Substitutions in a minibinder against a bacterial ASCH domain-containing protein

The target is a bacterial ASCH domain-containing protein: MKAISIRQPWAWLIVNGYKDIENRTWKTSYRGKLLIHASGKLDFNAQDMKEYRSIMASEAGIDIPEDLPLGGIVGMVDLVDCTMEPDDPEGWHEPGCYGFVLRNPVALPFRPMPGRLNLFEVEEADQ

The starting minibinder has 64 residues: MIRAYEVASARVEGDEIVAELDGEEVRFPKRYLSAFRRKRLDRPSVAVLRERDGRRELIDMIRR

In silico complex, binder last:
């Protein structure tokens, strides 16, 4: 199954249904199930993360956990489109990037593993 | 530092978006236009900026 590596807190927002577009400078023809891998580091330092969590709680009603998993699989989505002009109802698309349109998010139990660039294959857990 | 600002107005000037955030004029590259279009001028909105080393980066727009 293919996976994509995304920094926290964005991976958490995706698998919990708050973020429906991932931006990349590259495109893919792949469509289907896509594992969400939380990369090995936060996109924010500790103070910025605290401030962002506070703003999201007060302004958006989104309670981001203090302990976010890093360096592993955190959920799964359906990758349904890859386009430079997606419908963007939540405002997550950055113009000039390919928008990876994500649907049907599911949070999964954390499965530690290294991330890789682009889309990468993940072996089934029974192996 | 992450900060939130009420968006009072925004417009396009040349290759920039010019926005009034909490009484301060801030300029963004035109590529952020979709975030400001989501704001819809008839609704209050909050811009979330990451501020680092004198630089400001728009990282979110929250529609109220």
């Amino acid at each position: 199954m293919k996976a994509i590596s995304i920094r926290q807190p964005w991976a958490w927002l995706i698998v919990n249904g708050y973020k429906d577009i991932e931006n990349r400078t590259w495109k893919t023809s792949y469509r289907g199930k896509l594992l969400i891998h939380a990369s090995g580091k936060l996109d924010f330092n500790a103070q910025d993360m605290k401030e962002y969590r506070s703003i999201m709680a007060s302004e958006a009603g989104i309670d981001i956990p203090e302990d976010l998993p890093l360096g592993g699989i955190v959920g799964m989505v359906d990758l349904v489109d890859c386009t430079m002009e997606p419908d963007d109802p939540e405002g997550w698309h950055e113009p000039g990037c390919y928008g990876f349109v994500l649907r049907n998010p599911v949070a999964l139990p954390f499965r530690p593993m290294p991330g890789r660039l682009n889309l990468f294959e993940v072996e089934e857990a029974d192996q | 530092m992450i900060r939130a600002y009420e968006v009072a107005s925004a417009r396009v000037e040349g290759d920039e978006i010019v926005a009034e955030l909490d009484g301060e004029e801030v300029r963004f590259p035109k590529r952020y236009l979709s975030a400001f279009r989501r704001k819809r001028l008839d609704r209050p909105s909050v811009a979330v900026l990451r501020e680092r080393d004198g630089r400001r980066e728009l990282i979110d727009m929250i529609r109220r």

Every structure and every effect on binding described here comes from computation rather than experiment.

Met61Asn changes a residue on the binder's strand 6 that has no lasting contact with the target. The variant is predicted to bind worse and is dropped. It cannot be placed reliably on the target, so contacts do not explain the loss.

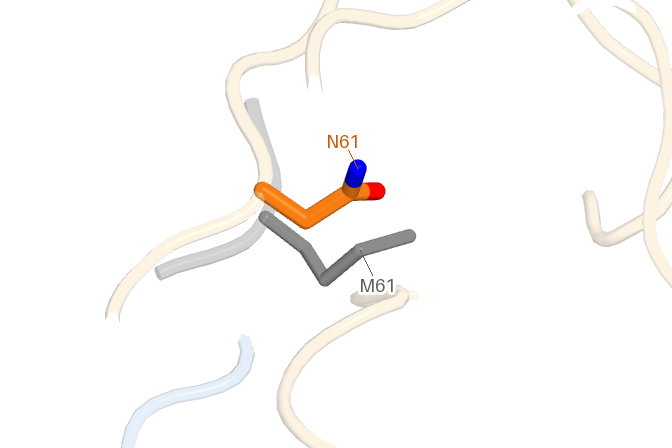
Met61Asn, with the old side chain gray and the new one orange; target residues, blue in close-ups, are too distant to appear here. In every panel, a dashed line is a polar contact in that particular model; the text follows the consensus of the predictions, so the two can differ.

Arg38Leu replaces a binder loop arginine that hydrogen bonds to the backbone of target Glu90 and rests against Glu90 and Gly91. With leucine, the binder is expected to bind less tightly. Its position on the target becomes uncertain, perhaps because the leucine side chain cannot donate that hydrogen bond.

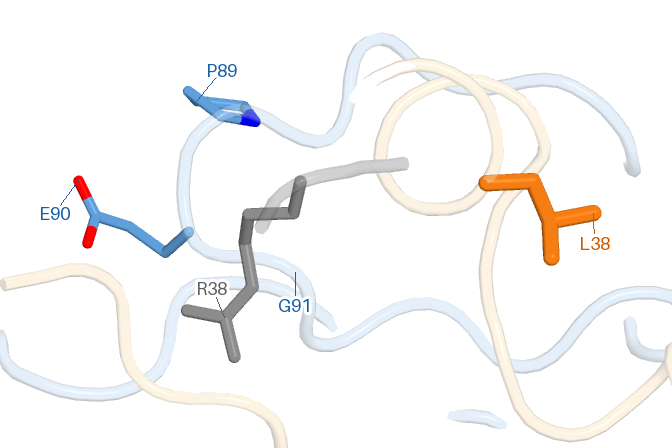
Arg38Leu, laid onto the earlier design's pose, with target Pro89, Glu90 and Gly91.

Arg64Val alters the binder's last residue, which forms a salt bridge with target Glu59. Grafting it onto the starting design loosens the predicted grip. No dependable binding mode emerges, so the missing charge pair is only a plausible cause.

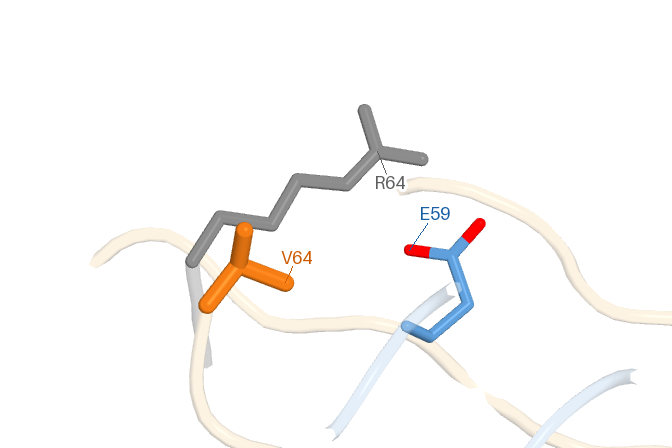
Arg64Val with target Glu59.

Ile2Val shortens a strand 1 residue that nestles among target Phe44, Asp48, Glu51, Tyr52 and Ile55, its backbone hydrogen bonded to Glu51. The variant shows no predicted gain or loss, and the starting design remains the current lead. Valine gives up the packing against Glu51 and Ile55 but keeps the rest, including the hydrogen bond, which apparently suffices.

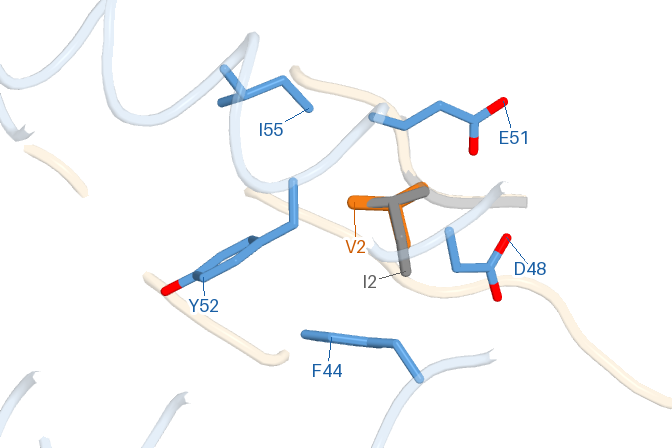
Ile2Val with target Phe44, Asp48, Glu51, Tyr52 and Ile55.

Asp60Asn neutralizes a strand 6 side chain that hydrogen bonds to target Tyr52. With this substitution, the binder is expected to bind far more tightly, and the variant becomes the current lead. Asparagine keeps the bond and also lies against target Trp92. Next door, binder Met61 now touches target Glu90 and shares a main-chain hydrogen bond with it, while binder Tyr32 meets target Pro95. In exchange, binder Ser34 loses its bond to the backbone of target His93, and binder Arg38 lets go of Glu90. The likely reason for the gain is that an amide of nearly the same shape is cheaper to bury than a carboxylate, particularly beside the target's acidic loop.

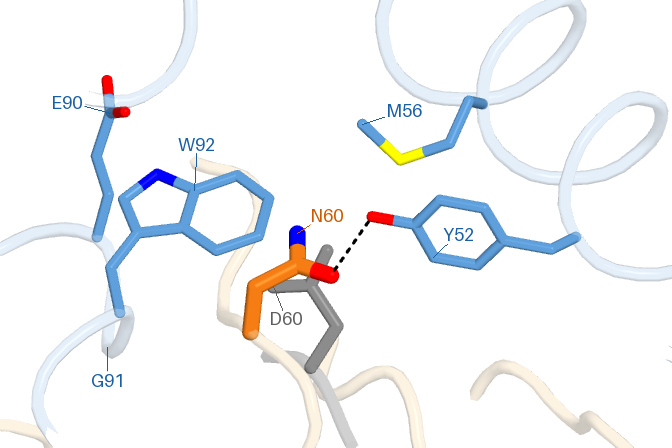
Asp60Asn with target Tyr52, Met56, Glu90, Gly91 and Trp92.

Met61Phe puts a ring at the binder position now engaged with target Glu90. The modelled grip is unchanged, so methionine stays. Phenylalanine preserves the Glu90 contacts and reaches target Gly91; binder Arg63 picks up target Pro89, while binder Val46 leaves target Glu59. A main-chain bond may be equally well served by either large nonpolar residue.

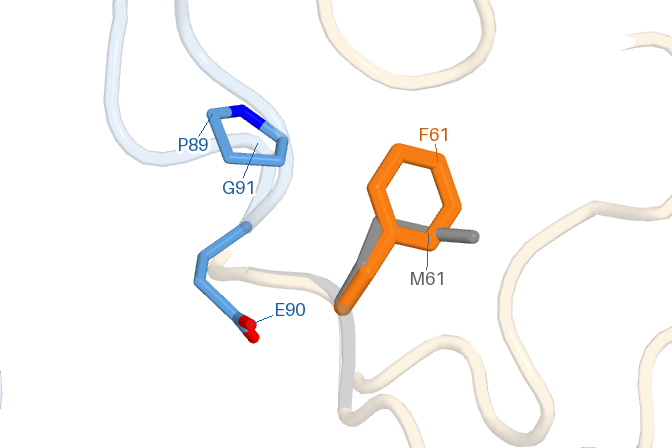
Met61Phe with target Pro89, Glu90 and Gly91.

Arg50Lys swaps a strand 5 arginine that bonds to the backbone of target Asp43 and leans on Phe44. The variant is predicted to bind about as well as the current lead and is not kept. Lysine only grazes target Phe44 and Asp48, suggesting that the arginine's contacts add little overall.

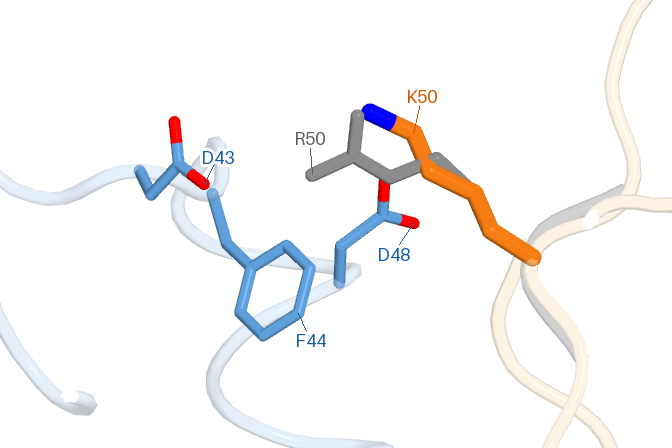
Arg50Lys with target Asp43, Phe44 and Asp48.

Glu57Asp trims a strand 6 residue that does not consistently reach the target. With aspartate, the binder is expected to bind just as tightly, and the current lead stands. The new side chain has the same charge and likewise finds no regular partner, which probably explains the indifference.

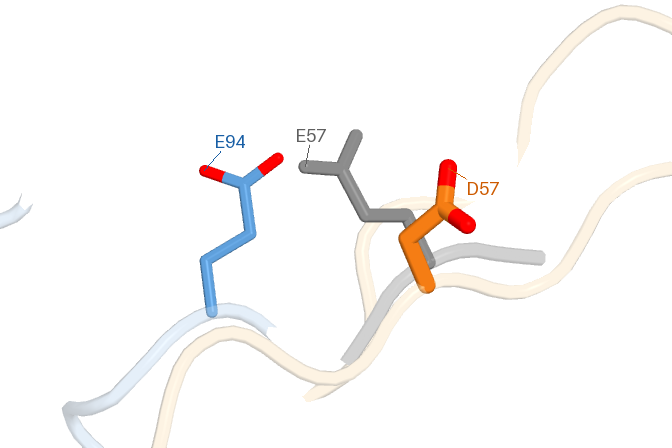
Glu57Asp with target Glu94.

Arg40Trp places a large aromatic group at a binder loop position with no settled target contact. Grafting it onto the current lead leaves the computed grip unchanged, and it is set aside. Tryptophan lies against target Pro89 and Glu90, but binder Met61 loses both its packing and its main-chain bond with Glu90. The gain and loss may cancel.

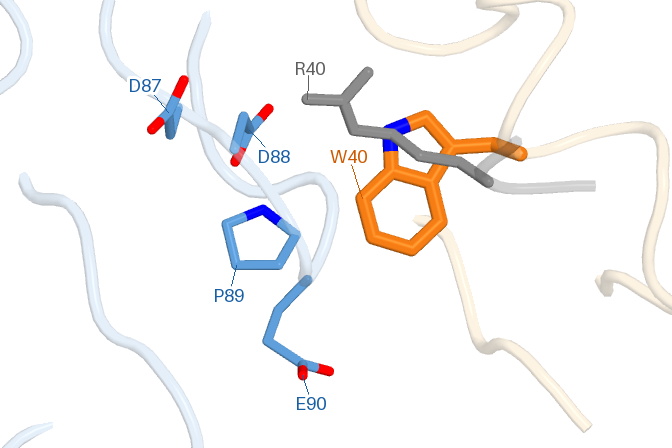
Arg40Trp with target Asp87, Asp88, Pro89 and Glu90.

Met1His changes the start of strand 1, where the binder's backbone hydrogen bonds to target Asp48. The variant is predicted to be neither better nor worse and is not carried forward. Histidine retains that bond and adds one to target Glu51, but binder Glu6 comes close to target Glu59. Repulsion between these acids could offset the new bond, which may be worth little at a chain end anyway.

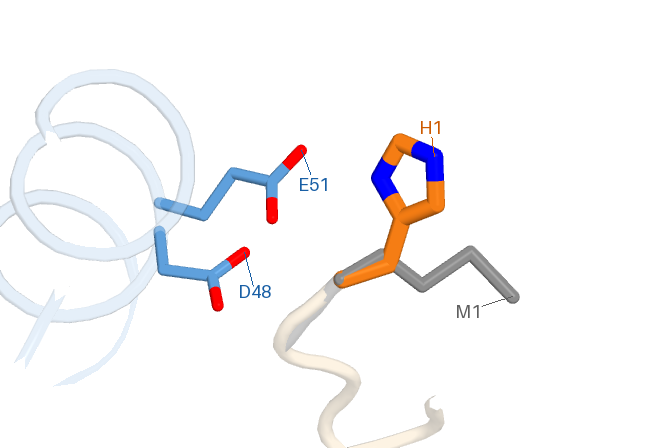
Met1His with target Asp48 and Glu51.

Arg50Ile puts a nonpolar residue in place of the arginine that contacts target Asp43 and Phe44. With isoleucine, expected binding is about the same, so arginine remains. The Phe44 contact survives, the Asp43 bond goes, and binder Ile2 stops packing against target Glu51. Taken with the lysine variant, this suggests that neither the charge nor the hydrogen bond is essential here.

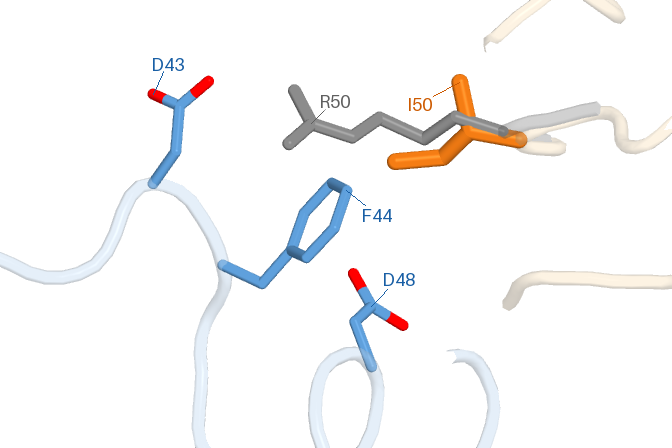
Arg50Ile with target Asp43, Phe44 and Asp48.

Ile62Phe enlarges a strand 6 residue seated against Met56, Glu59 and Ala60 on a target helix. Adding it to the current lead loosens the predicted grip. Phenylalanine still touches Glu59 and Ala60 but misses Met56, and binder Val46 parts from target Glu59. A flat ring seems to fit this patch less well than a compact, branched side chain.

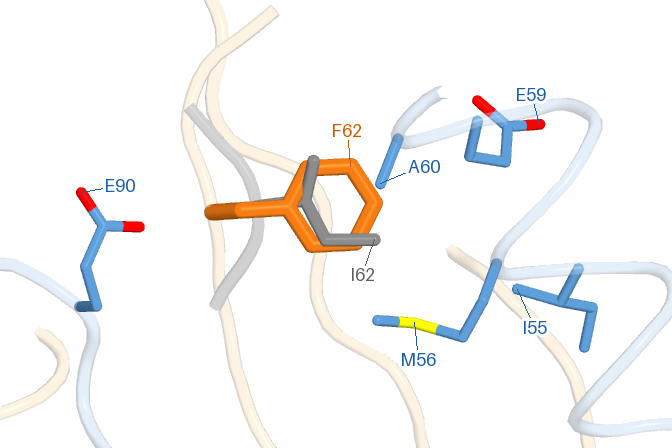
Ile62Phe with target Ile55, Met56, Glu59, Ala60 and Glu90.

Met1Tyr brings a phenol ring to the residue whose backbone bonds to target Asp48. The variant is predicted to bind worse and is dropped. Tyrosine keeps the backbone bond but, unlike histidine, adds nothing, and binder Met61 loses its hold on target Glu90. A shift in the binder's seating is possible, though the same loss was tolerated with Arg40Trp, where new contacts may have compensated.

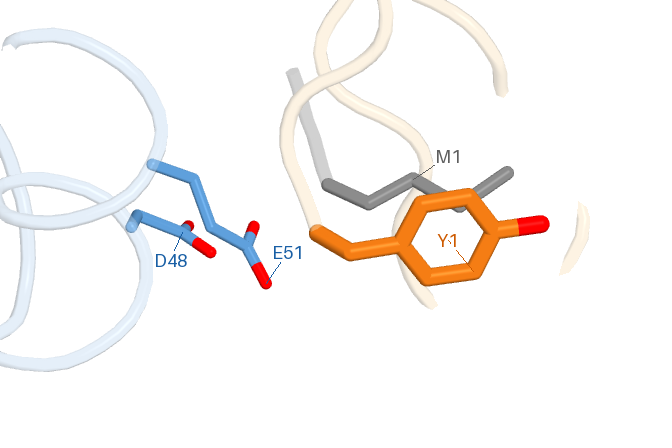
Met1Tyr with target Asp48 and Glu51.

Asn60Tyr replaces the asparagine that bonds to target Tyr52 and touches Trp92. With tyrosine, the binder is expected to bind far less tightly. The ring contacts target Met56 and Trp92, but the Tyr52 bond disappears. So do the contacts of binder Val48 with target Ile55 and binder Ile59 with target Trp10, along with the main-chain bond from binder Met61 to target Glu90. Neutrality alone is apparently not enough here, and the extra bulk probably wedges the surfaces apart.

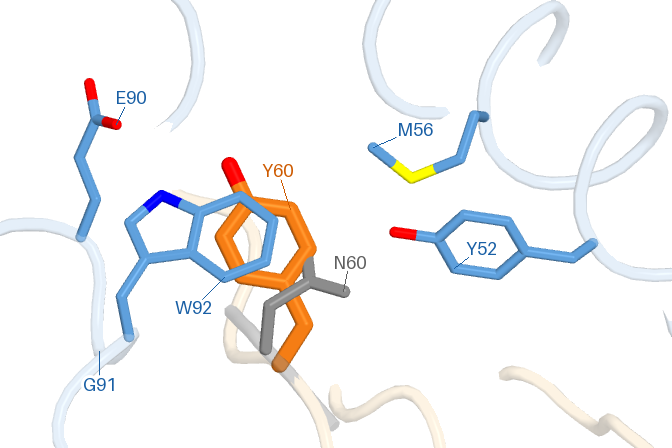
Asn60Tyr with target Tyr52, Met56, Glu90, Gly91 and Trp92.

Ile17Val removes a methyl group from a strand 3 residue with no persistent target contact. Grafting it onto the current lead greatly improves the predicted grip, and it is kept. Valine does not engage the target either, but the interface rearranges. Binder Arg31 bonds to the backbone of target Pro95, binder Tyr32 settles against target Glu94, and binder Lys39 forms a salt bridge with target Glu90. The main-chain bond of binder Met61 is now with target Gly91 rather than Glu90, while binder Val46 and Ile59 lose target Glu59 and Tyr52, respectively. Altered packing within the binder may present its helix and adjoining loop more favorably, though the contacts do not show how.

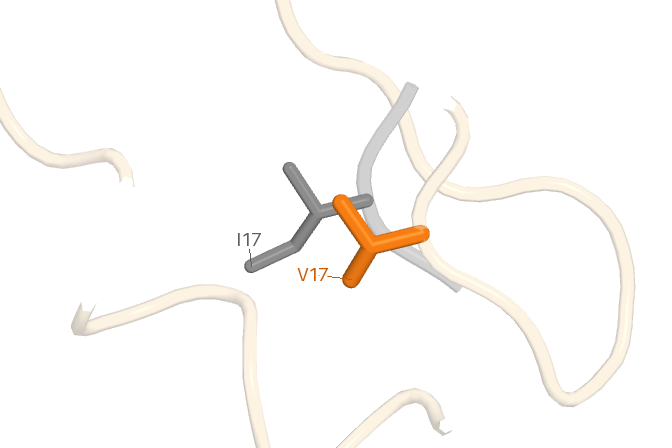
Ile17Val, with no target residue near enough to be drawn.

Ile62Trp puts an indole where isoleucine meets target Met56, Glu59 and Ala60. The variant is predicted to bind far worse and is dropped. Tryptophan touches the same residues, and target Glu59 even gains a contact with binder Ala4 and a salt bridge with binder Arg64. However, binder Asn60 loses its bond to target Tyr52, binder Lys39 its salt bridge with target Glu90, and binder Met61 its packing against target Gly91. As with phenylalanine, the ring seems too large to fit without disturbing its surroundings.

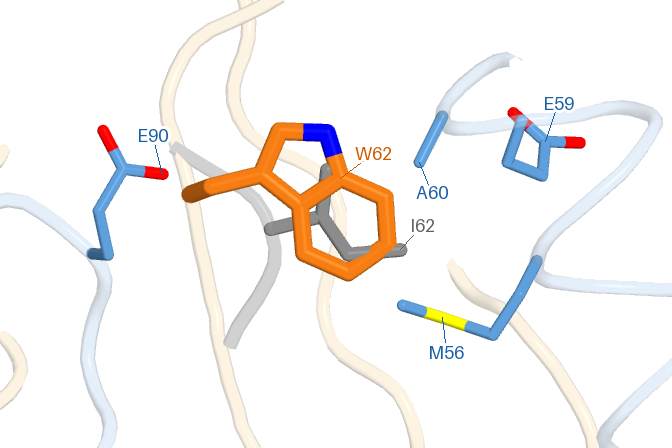
Ile62Trp with target Met56, Glu59, Ala60 and Glu90.

The best design overall is Ile17Val/Asp60Asn, with a confidently modelled interface and far better predicted binding than the start: MIRAYEVASARVEGDEVVAELDGEEVRFPKRYLSAFRRKRLDRPSVAVLRERDGRRELINMIRR

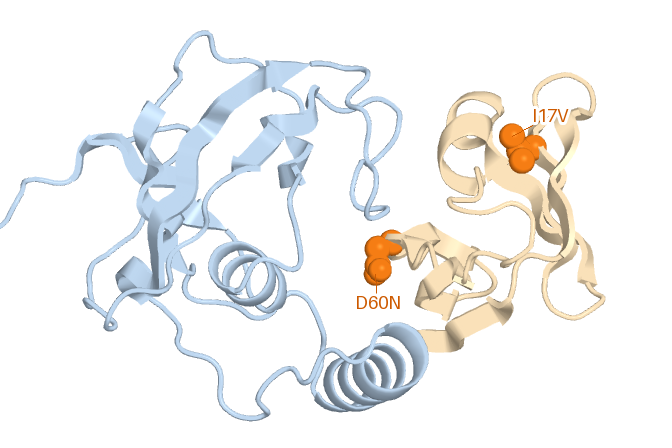
The final complex, with the target pale blue, the binder pale orange and the Ile17Val/Asp60Asn side chains as orange spheres.

The predictions favor a binder that covers the target's Trp10, Phe44, Tyr52, Ile55 and Met56 with aliphatic side chains, here Ile2, Ala4, Val48, Ile59 and Ile62. At binder position 60 they favor a small, neutral amide that bonds to target Tyr52 and fits against Trp92. Along the target's acidic loop, from Asp88 to Pro95, the preferred design offers basic and hydrogen-bonding partners in Arg31, Tyr32, Lys39, Arg63 and the backbone of Met61. Valine is favored at binder position 17, apparently through an indirect effect on these contacts.

In the models, binder positions 40, 50 and 57 tolerate the substitutions tried, as position 1 does histidine, position 2 valine and position 61 phenylalanine. The predictions argue against aspartate or tyrosine at 60, aromatic bulk at 62 and tyrosine at 1, and, at least in the starting design, against Met61Asn, Arg38Leu and Arg64Val.